# A nanobody against pyridoxal phosphate homeostasis protein, edit by edit

The starting design is a nanobody that sits against the pyridoxal phosphate homeostasis protein of a Hydrogenedentes bacterium, touching it with all three CDR loops and some framework. Every structure and binding effect described here is computed, and none has been measured.

Target sequence: MKMTNKENIKKNLEVIKEKIENARKKSGITEQEITIVAVTKTATIEDVQIVYDLGIRHFGENRIELALEKIKNSPADTQWHMIGTIQRKKIPLILQNCKFVDSVDRVEVAETIQKRITKDNLEKIPILIQLNISGEETKHGFSLSEFEEIYEKIKKFDTLYIRGLMTIAPINANEKVLRQIFGTMRNIAEKYQLKTLSMGMSDDYEIAIEEGATEIRLGRAIFR

Starting nanobody: QVQLVESGGGLVQPGGSLRLSCAASGFTLRNYDLYWVRQAPGKGPEWLSHMMAGPGLKKYTDSVKGRFTISRDNAKNTLYLQMNSLKPDDTAVYYCVAQTNGFLSEEYWGQGTQVTVSS

Computed backbone of the complex, before any changes:
């Protein structure tokens, strides 16, 4: 293998683009737009610059405290997403460094964001509500049964803009299970007129797109 | 064909105000992330403000927060920058930028409009 790191990443994005186009055609959704969120947990600052030069503007990090140098050194037109489990004590750091919070999985997290934005007179922040569709008790995200109630609670917070929904499918789920999970997410989003569906990662984004994803979160598929 | 045209620049005294306009054709501004960027002579670009696609949530850099306001008129497909309390350091060419969505982003730039703040 003689390719440089940059050449490898570029080839990976070309493959991803072809797979996105094919999945989008199969979806039958006329105006589906797909945003790539580059997951940078194993990426260097140099890797961030490489994908930025190739046209990536959305980046995702799981642990905000580990992302600070990458964010500080990134161009001003990058848009950073908090995509990992939120510790309430780190919410001020998230609000200082991220334009999106994609992993609101508890009402207490939403309440803390509301209080902090109000206290510091910050701008509204767009959020995704994270759902646990598979029902795994150890997984993060609201259950289906509680969604209507928590949606009405979170909707009342005037510093949060609910832009859509997020989910993480189970590891090693087969295609039938993936389509059931992602299809359920699409049905909820349609019912509540939510435009963003963040679902699909390196192993399942093609199926997620076929089922209506509008954002996919890719780490390994881009960088490795 | 996508086009952004800035206007409203000019010469103004310190403490004065200007309103910059950016008229868009060939696309709907509401669907894009929008920025105002300025470039003073001999300096790199400074990204001043961001209006997010859709509902238009806003961000500002510290140097202009409280003095500048980004806004959008969807019916006219026009982006605005209201600039108040202008300082000589605000002298620059001002650009509007539209950042596309999709697989990979492209950024479309206007031609720029000159703002000169001098006593």
């Amino acid at each position: 293998m003689k390719m440089t790191n940059k050449e490898n990443i570029k080839k990976n994005l070309e493959v991803i683009k072809e797979k996105i186009e094919n999945a989008r055609k199969k979806s039958g959704i006329t105006e589906q737009e797909i945003t790539i969120v580059a997951v940078t947990k194993t990426a260097t600052i140099e890797d961030v610059q490489i994908v930025y030069d190739l046209g990536i503007r959305h980046f995702g990090e799981n642990r905000i405290e580990l992302a600070l140098e990458k964010i500080k050194n990134s161009p001003a037109d990058t848009q950073w997403h908090m995509i990992g489990t939120i510790q309430r004590k780190k919410i001020p750091l998230i609000l200082q460094n991220c334009k999106f919070v994609d992993s609101v999985d508890r009402v207490e997290v939403a309440e803390t964001i509301q209080k902090r934005i109000t206290k510091d007179n910050l701008e509204k922040i767009p959020i995704l509500i994270q759902l646990n569709i598979s029902g795994e008790e150890t997984k993060h995200g609201f259950s289906l049964s509680e969604f209507e109630e928590i949606y009405e609670k979170i909707k009342k917070f005037d510093t949060l803009y609910i832009r859509g929904l997020m989910t993480i499918a189970p590891i090693n789920a087969n295609e039938k299970v993936l389509r059931q999970i992602f299809g359920t997410m699409r049905n909820i989003a349609e019912k509540y007129q939510l435009k963003t569906l963040s679902m699909g990662m390196s192993d399942d984004y093609e199926i997620a797109i076929e089922e209506g994803a509008t954002e996919i979160r890719l780490g390994r598929a881009i960088f490795r | 064909q996508v086009q952004l045209v800035e206007s409203g620049g000019g010469l103004v005294q310190p403490g004065g105000s200007l309103r910059l306009s950016c008229a868009a054709s060939g696309f709907t501004l509401r669907n894009y992330d929008l920025y105002w960027v300025r470039q003073a002579p001999g300096k790199g670009p400074e990204w001043l403000s961001h209006m997010m696609a859709g509902p238009g949530l806003k961000k500002y850099t510290d140097s202009v927060k409280g003095r500048f306001t980004i806004s959008r008129d969807n019916a006219k497909n026009t982006l605005y920058l209201q600039m108040n309390s202008l300082k000589p350091d605000d002298t620059a060419v001002y650009y509007c930028v539209a950042q596309t969505n999709g697989f990979l982003s492209e950024e479309y730039w206007g031609q720029g409009t000159q703002v000169t703040v001098s006593s």

Numbering runs sequentially along each chain and follows no antibody scheme.

In CDR3, Phe103 rests on the target's helix residues Lys17 and Ile20, while Leu104 covers the target's Gly55 and Ile56. The nanobody's Asp33, His50 and Gln99 gather around the target's Gln79. In CDR2, Met52, Pro55 and Leu57 lie across a patch that includes the target's Pro126 and Tyr161. Each round edits the current lead, initially this design, and is compared with it.

## CDR3 and neighbouring CDR2

What does Q99E do in CDR3? It is predicted to weaken binding greatly. The nanobody's Gln99 lies against the target's Arg57 and hydrogen-bonds to its Gln79 and the backbone of its Asp77. The variant has no reliable placement, but glutamate lacks the amide's hydrogen-bond donor and would bring negative charge near Asp77, a likely double cost.

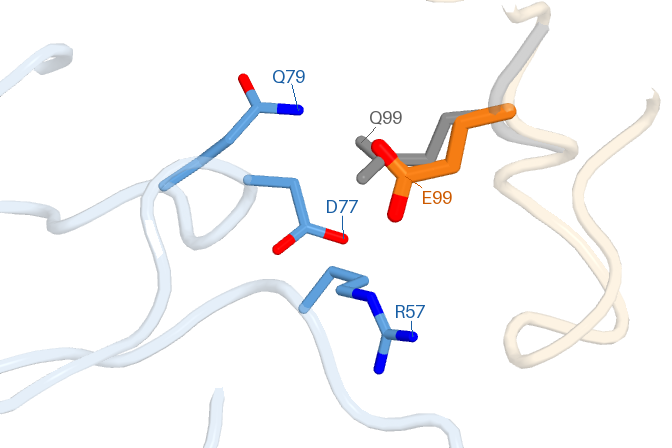
Q99E overlaid on the earlier pose near the target's Arg57, Asp77 and Gln79, with the old side chain gray, the new one orange and target residues blue. Throughout, dashed lines are the polar contacts of just the one model drawn; the discussion ignores those that don't recur across predictions.

How do K58T in CDR2 and F103I in CDR3 fare together? The pair is predicted to strengthen binding and becomes the current lead. The nanobody's residue 58 only grazes the target's Glu123, before and after. Ile103 keeps phenylalanine's contacts with the target's Lys17 and Ile20 and its backbone hydrogen bond to Ile34, and also reaches Glu21 and Ile36.

Elsewhere, the nanobody's Met52 now meets the target's Phe100, and its Lys65 forms a salt bridge with Glu123. A branched side chain may fit the helix and strand better than a flat ring, but neither edit can be credited alone.

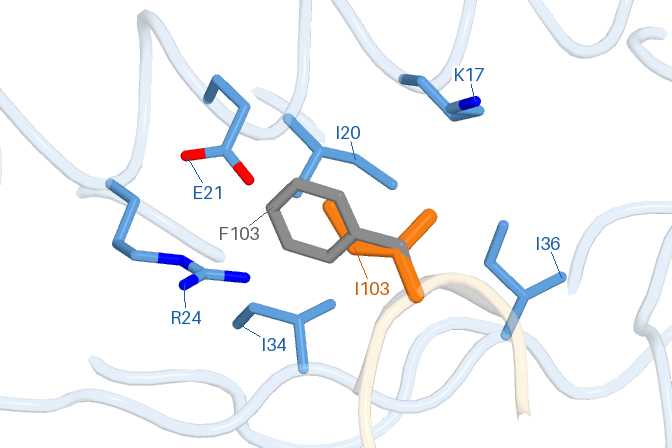
F103I among the target's Lys17, Ile20, Glu21, Ile34 and Ile36.

What about E107W, further along CDR3? Predicted binding weakens sharply. The nanobody's Glu107 makes a salt bridge with the target's Arg57, though it also sits near the like-charged Asp77. The variant cannot be placed with confidence. Losing the bridge and adding a bulky ring probably outweigh any relief from repulsion.

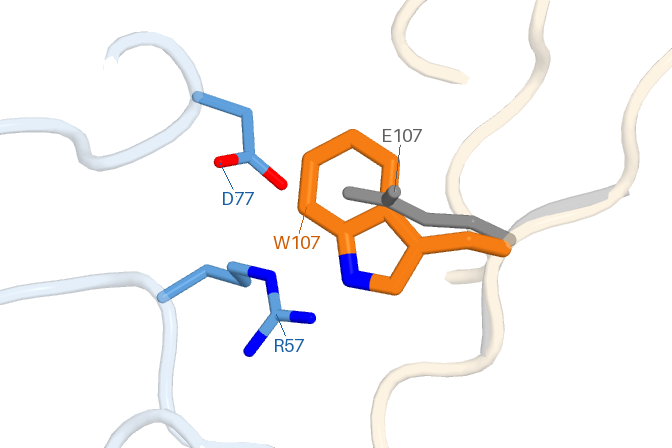
E107W overlaid on the earlier pose, beside the target's Arg57 and Asp77.

Does Q99E behave the same way in the current lead? Yes, it is again predicted to weaken binding greatly. The nanobody's Gln99 has the same partners as before, and glutamate again leaves the pose uncertain, consistent with a need for a neutral donor beside the target's Asp77.

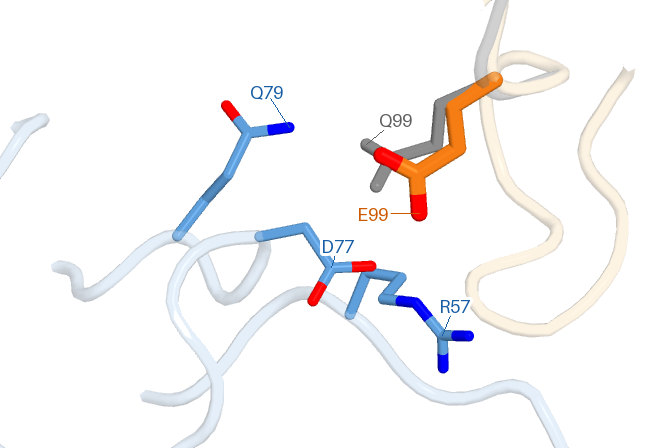
Q99E overlaid on the earlier pose, with the target's Arg57, Asp77 and Gln79.

What follows from I103N? A large weakening of binding is predicted, and no dependable pose emerges. Asparagine is close to isoleucine in size, but its polar amide is presumably a poor partner for the target's greasy Ile20 and Ile36.

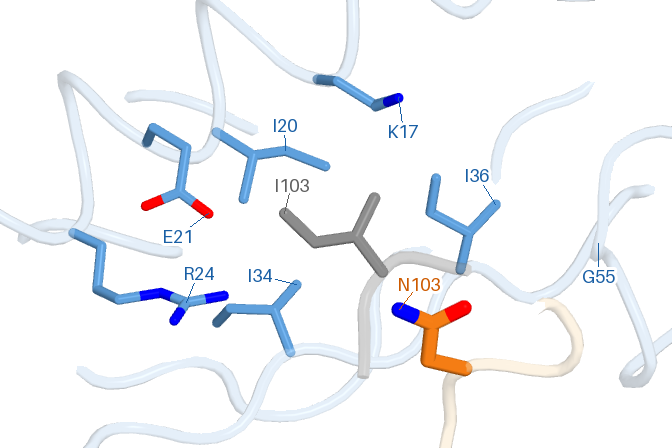
I103N overlaid on the earlier pose, near the target's Lys17, Ile20, Glu21 and Ile36.

And K59N in CDR2, combined with I103K? Together they are predicted to weaken binding severely, with no settled placement. In the current lead, Lys59 leans on the target's Glu123, which a shorter, neutral asparagine might not reach. Lysine at 103 would bring charge to a largely hydrophobic spot beside the target's Lys17. Either edit could be responsible.

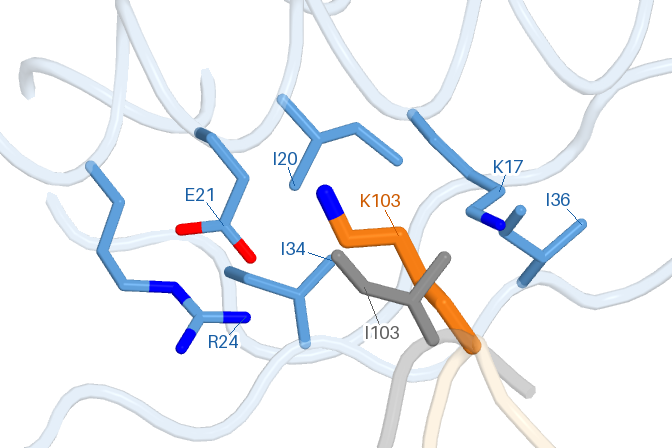
I103K overlaid on the earlier pose, near the target's Lys17, Ile20, Glu21 and Ile36.

## Asp33 in CDR1 and the middle of CDR3

What happens with D33H in CDR1 and S105G in CDR3? Binding is predicted to become much weaker, and the pose is unresolved. The nanobody's Asp33 hydrogen-bonds to the target's Gln79, and histidine changes both shape and charge there. Its Ser105 bonds backbone to backbone with the target's Gly55. Glycine could keep that bond but may loosen the loop, and the two effects cannot be separated.

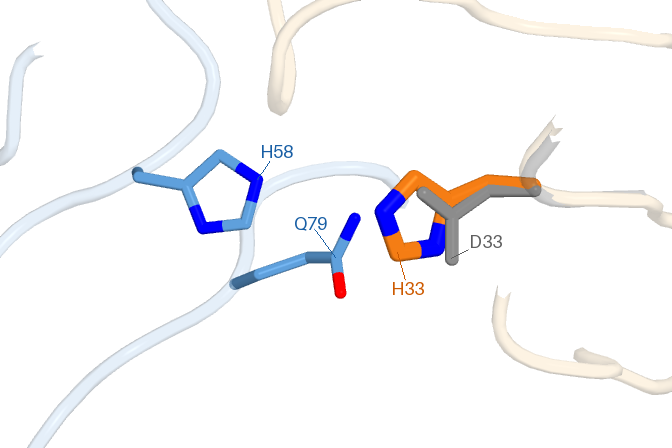
D33H overlaid on the earlier pose, next to the target's His58 and Gln79.

How does D33S do on its own? It is predicted to weaken binding substantially, leaving no trustworthy pose. Serine can form hydrogen bonds, but it is shorter and uncharged, so it probably cannot replace aspartate's link to the target's Gln79.

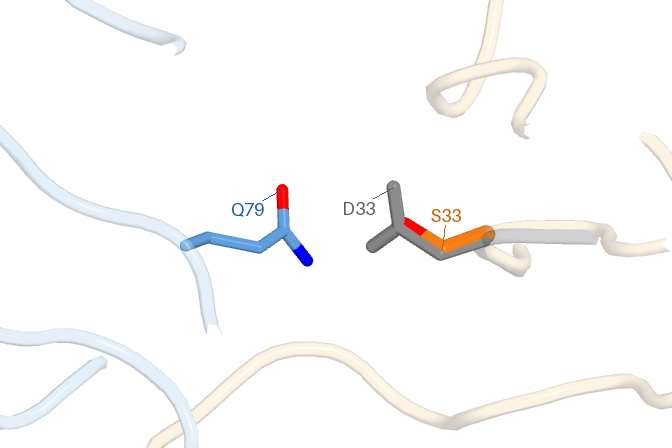
D33S overlaid on the earlier pose, beside the target's Gln79.

What comes of pairing I103V with S105G? The prediction is for far weaker binding, again without a reliable placement. Valine is one carbon shorter than isoleucine and may cover less of the target's Ile20 and Ile36, while glycine may unsettle the backbone bond to its Gly55. Neither edit is tried alone, so the cause stays open.

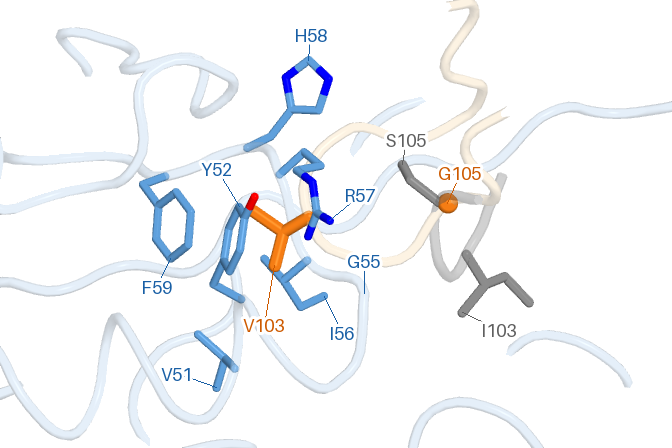
The I103V and S105G variant overlaid on the earlier pose, near the target's Gly55, Ile56 and Arg57.

What is the effect of G102I, also in CDR3? It is predicted to weaken binding markedly. The nanobody's Gly102 only brushes the target's Ile34 and Thr35, and the variant has no clear pose, so contacts explain little. Isoleucine may crowd the target, or forbid a backbone turn that glycine allows.

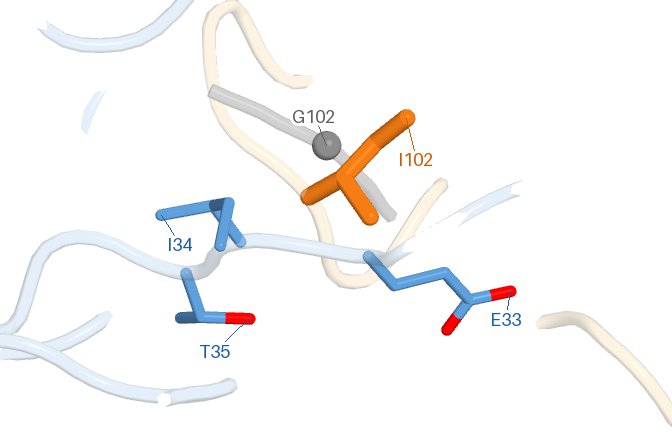
G102I overlaid on the earlier pose, by the target's Glu33, Ile34 and Thr35.

Where does I103W take the design? Predicted binding weakens by a wide margin. Tryptophan still touches the target's Lys17, Ile20 and Ile36 and keeps the backbone bond to Ile34, but loses contact with Glu21. That modest change hardly explains the drop, though the double ring may be too large to sit comfortably.

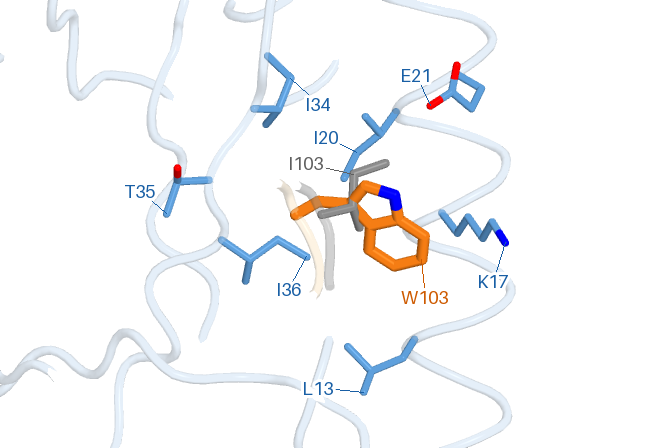
I103W among the target's Lys17, Ile20, Glu21, Ile34 and Ile36.

## His50 at the base of CDR2

How does the nanobody respond to H50G? Its binding is predicted to weaken greatly. His50 nestles against the target's Gln79 and Lys99 and hydrogen-bonds to that lysine. Glycine has no side chain for either job, which likely explains why the variant finds no firm placement.

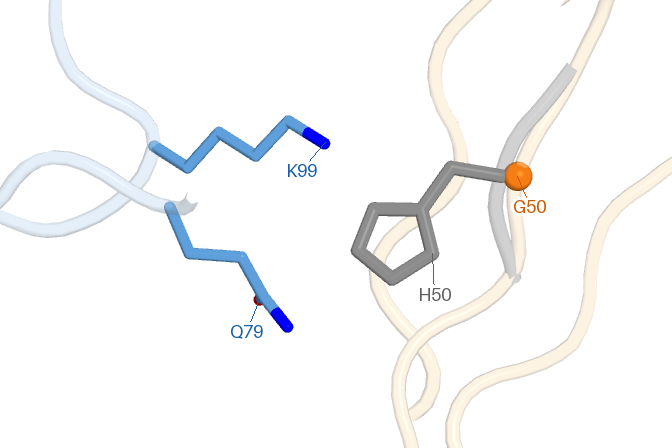
H50G overlaid on the earlier pose, facing the target's Gln79 and Lys99.

What about H50Q at the same position? This too is predicted to weaken binding heavily, with an uncertain pose. Glutamine can accept a hydrogen bond, so polarity alone seems insufficient. Both edits suggest that histidine's rigid ring matters for the fit against the target's Gln79 and Lys99.

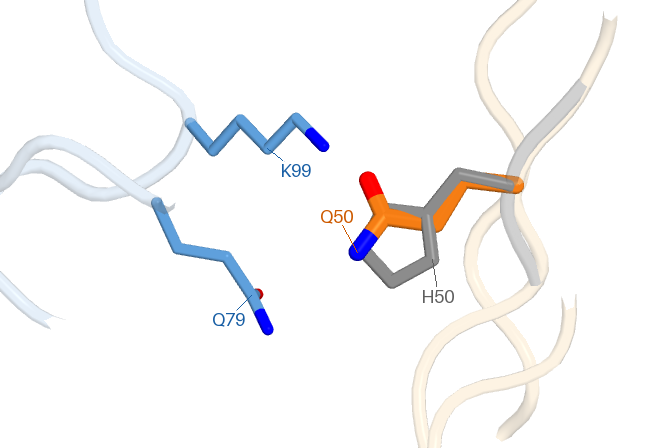
H50Q overlaid on the earlier pose, facing the target's Gln79 and Lys99.

## Along CDR1 and the flanks of the interface

What does R30D do in CDR1? It is predicted to strengthen binding, and the variant becomes the current lead. The nanobody's Arg30 sits near the target's Lys195, positive beside positive, whereas Asp30 makes no persistent target contact. The gain plausibly comes from removing that repulsion.

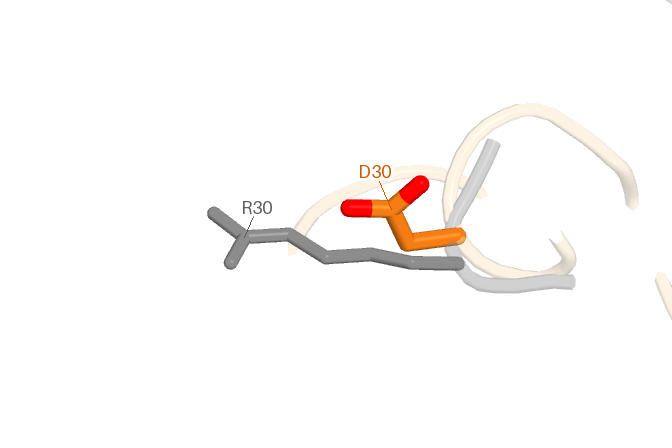
R30D, with no target residue close enough to be drawn.

How do L57R in CDR2 and S105M in CDR3 work out together? A steep weakening of binding is predicted, and the placement becomes unreliable. The nanobody's Leu57 lies on the target's Lys124, Pro126 and Tyr161, where arginine would put charge on a mostly nonpolar surface next to a lysine. Methionine at 105 might crowd the backbone bond to the target's Gly55. Their separate costs are unknown.

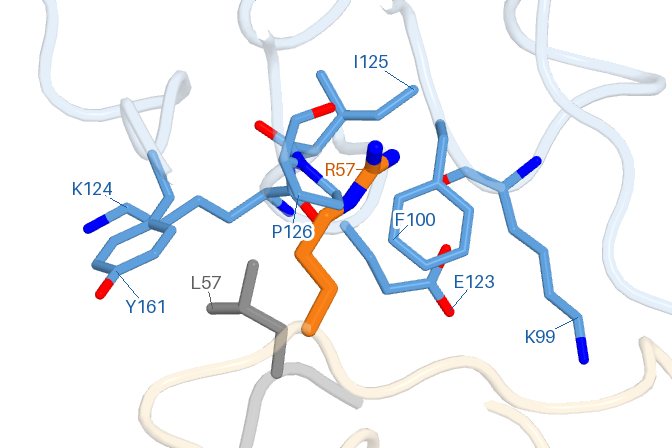
L57R overlaid on the earlier pose, near the target's Lys124, Pro126 and Tyr161.

What does L34M bring to CDR1? Binding is predicted to strengthen, making this the current lead. Neither leucine nor methionine touches the target consistently, and a backbone hydrogen bond between the nanobody's Tyr60 and the target's Glu123 is lost. The contacts do not explain the gain, though altered packing within the nanobody is one possibility.

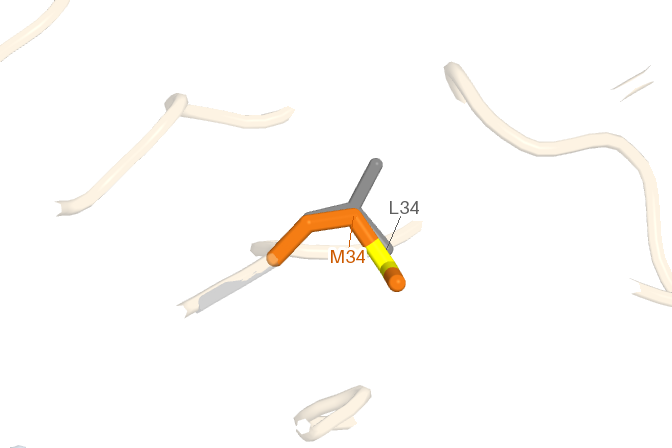
L34M, with no target residue near enough to be shown.

## The whole interface

The best design overall carries R30D, L34M, K58T and F103I. It is predicted to bind far more strongly than the start, and its interface is modelled with confidence.

Final nanobody: QVQLVESGGGLVQPGGSLRLSCAASGFTLDNYDMYWVRQAPGKGPEWLSHMMAGPGLTKYTDSVKGRFTISRDNAKNTLYLQMNSLKPDDTAVYYCVAQTNGILSEEYWGQGTQVTVSS

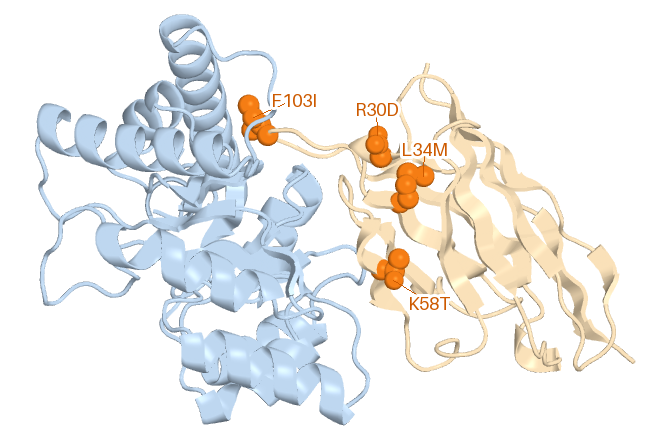
The final complex, with the target pale blue, the nanobody pale orange and the side chains that differ from the start as orange spheres.

Around the target's Arg57, Asp77, Gln79 and Lys99, the predictions favor a precise polar arrangement. The nanobody supplies aspartate at 33, histidine's ring at 50, a neutral amide at 99 and an acid at 107. Every edit tried at these positions is predicted to weaken binding greatly, even those that look conservative.

Against the target's Ile20 and Ile36, they favor a medium-sized hydrophobic side chain at nanobody position 103, with isoleucine well ahead of polar asparagine and bulky tryptophan. They also favor keeping glycine at 102. The nanobody's Leu57 and Ser105 look worth retaining, although they are only changed alongside other edits.

Away from the core, the predictions favor methionine at nanobody position 34, for reasons that remain unclear, and avoiding positive charge at position 30, near the target's Lys195.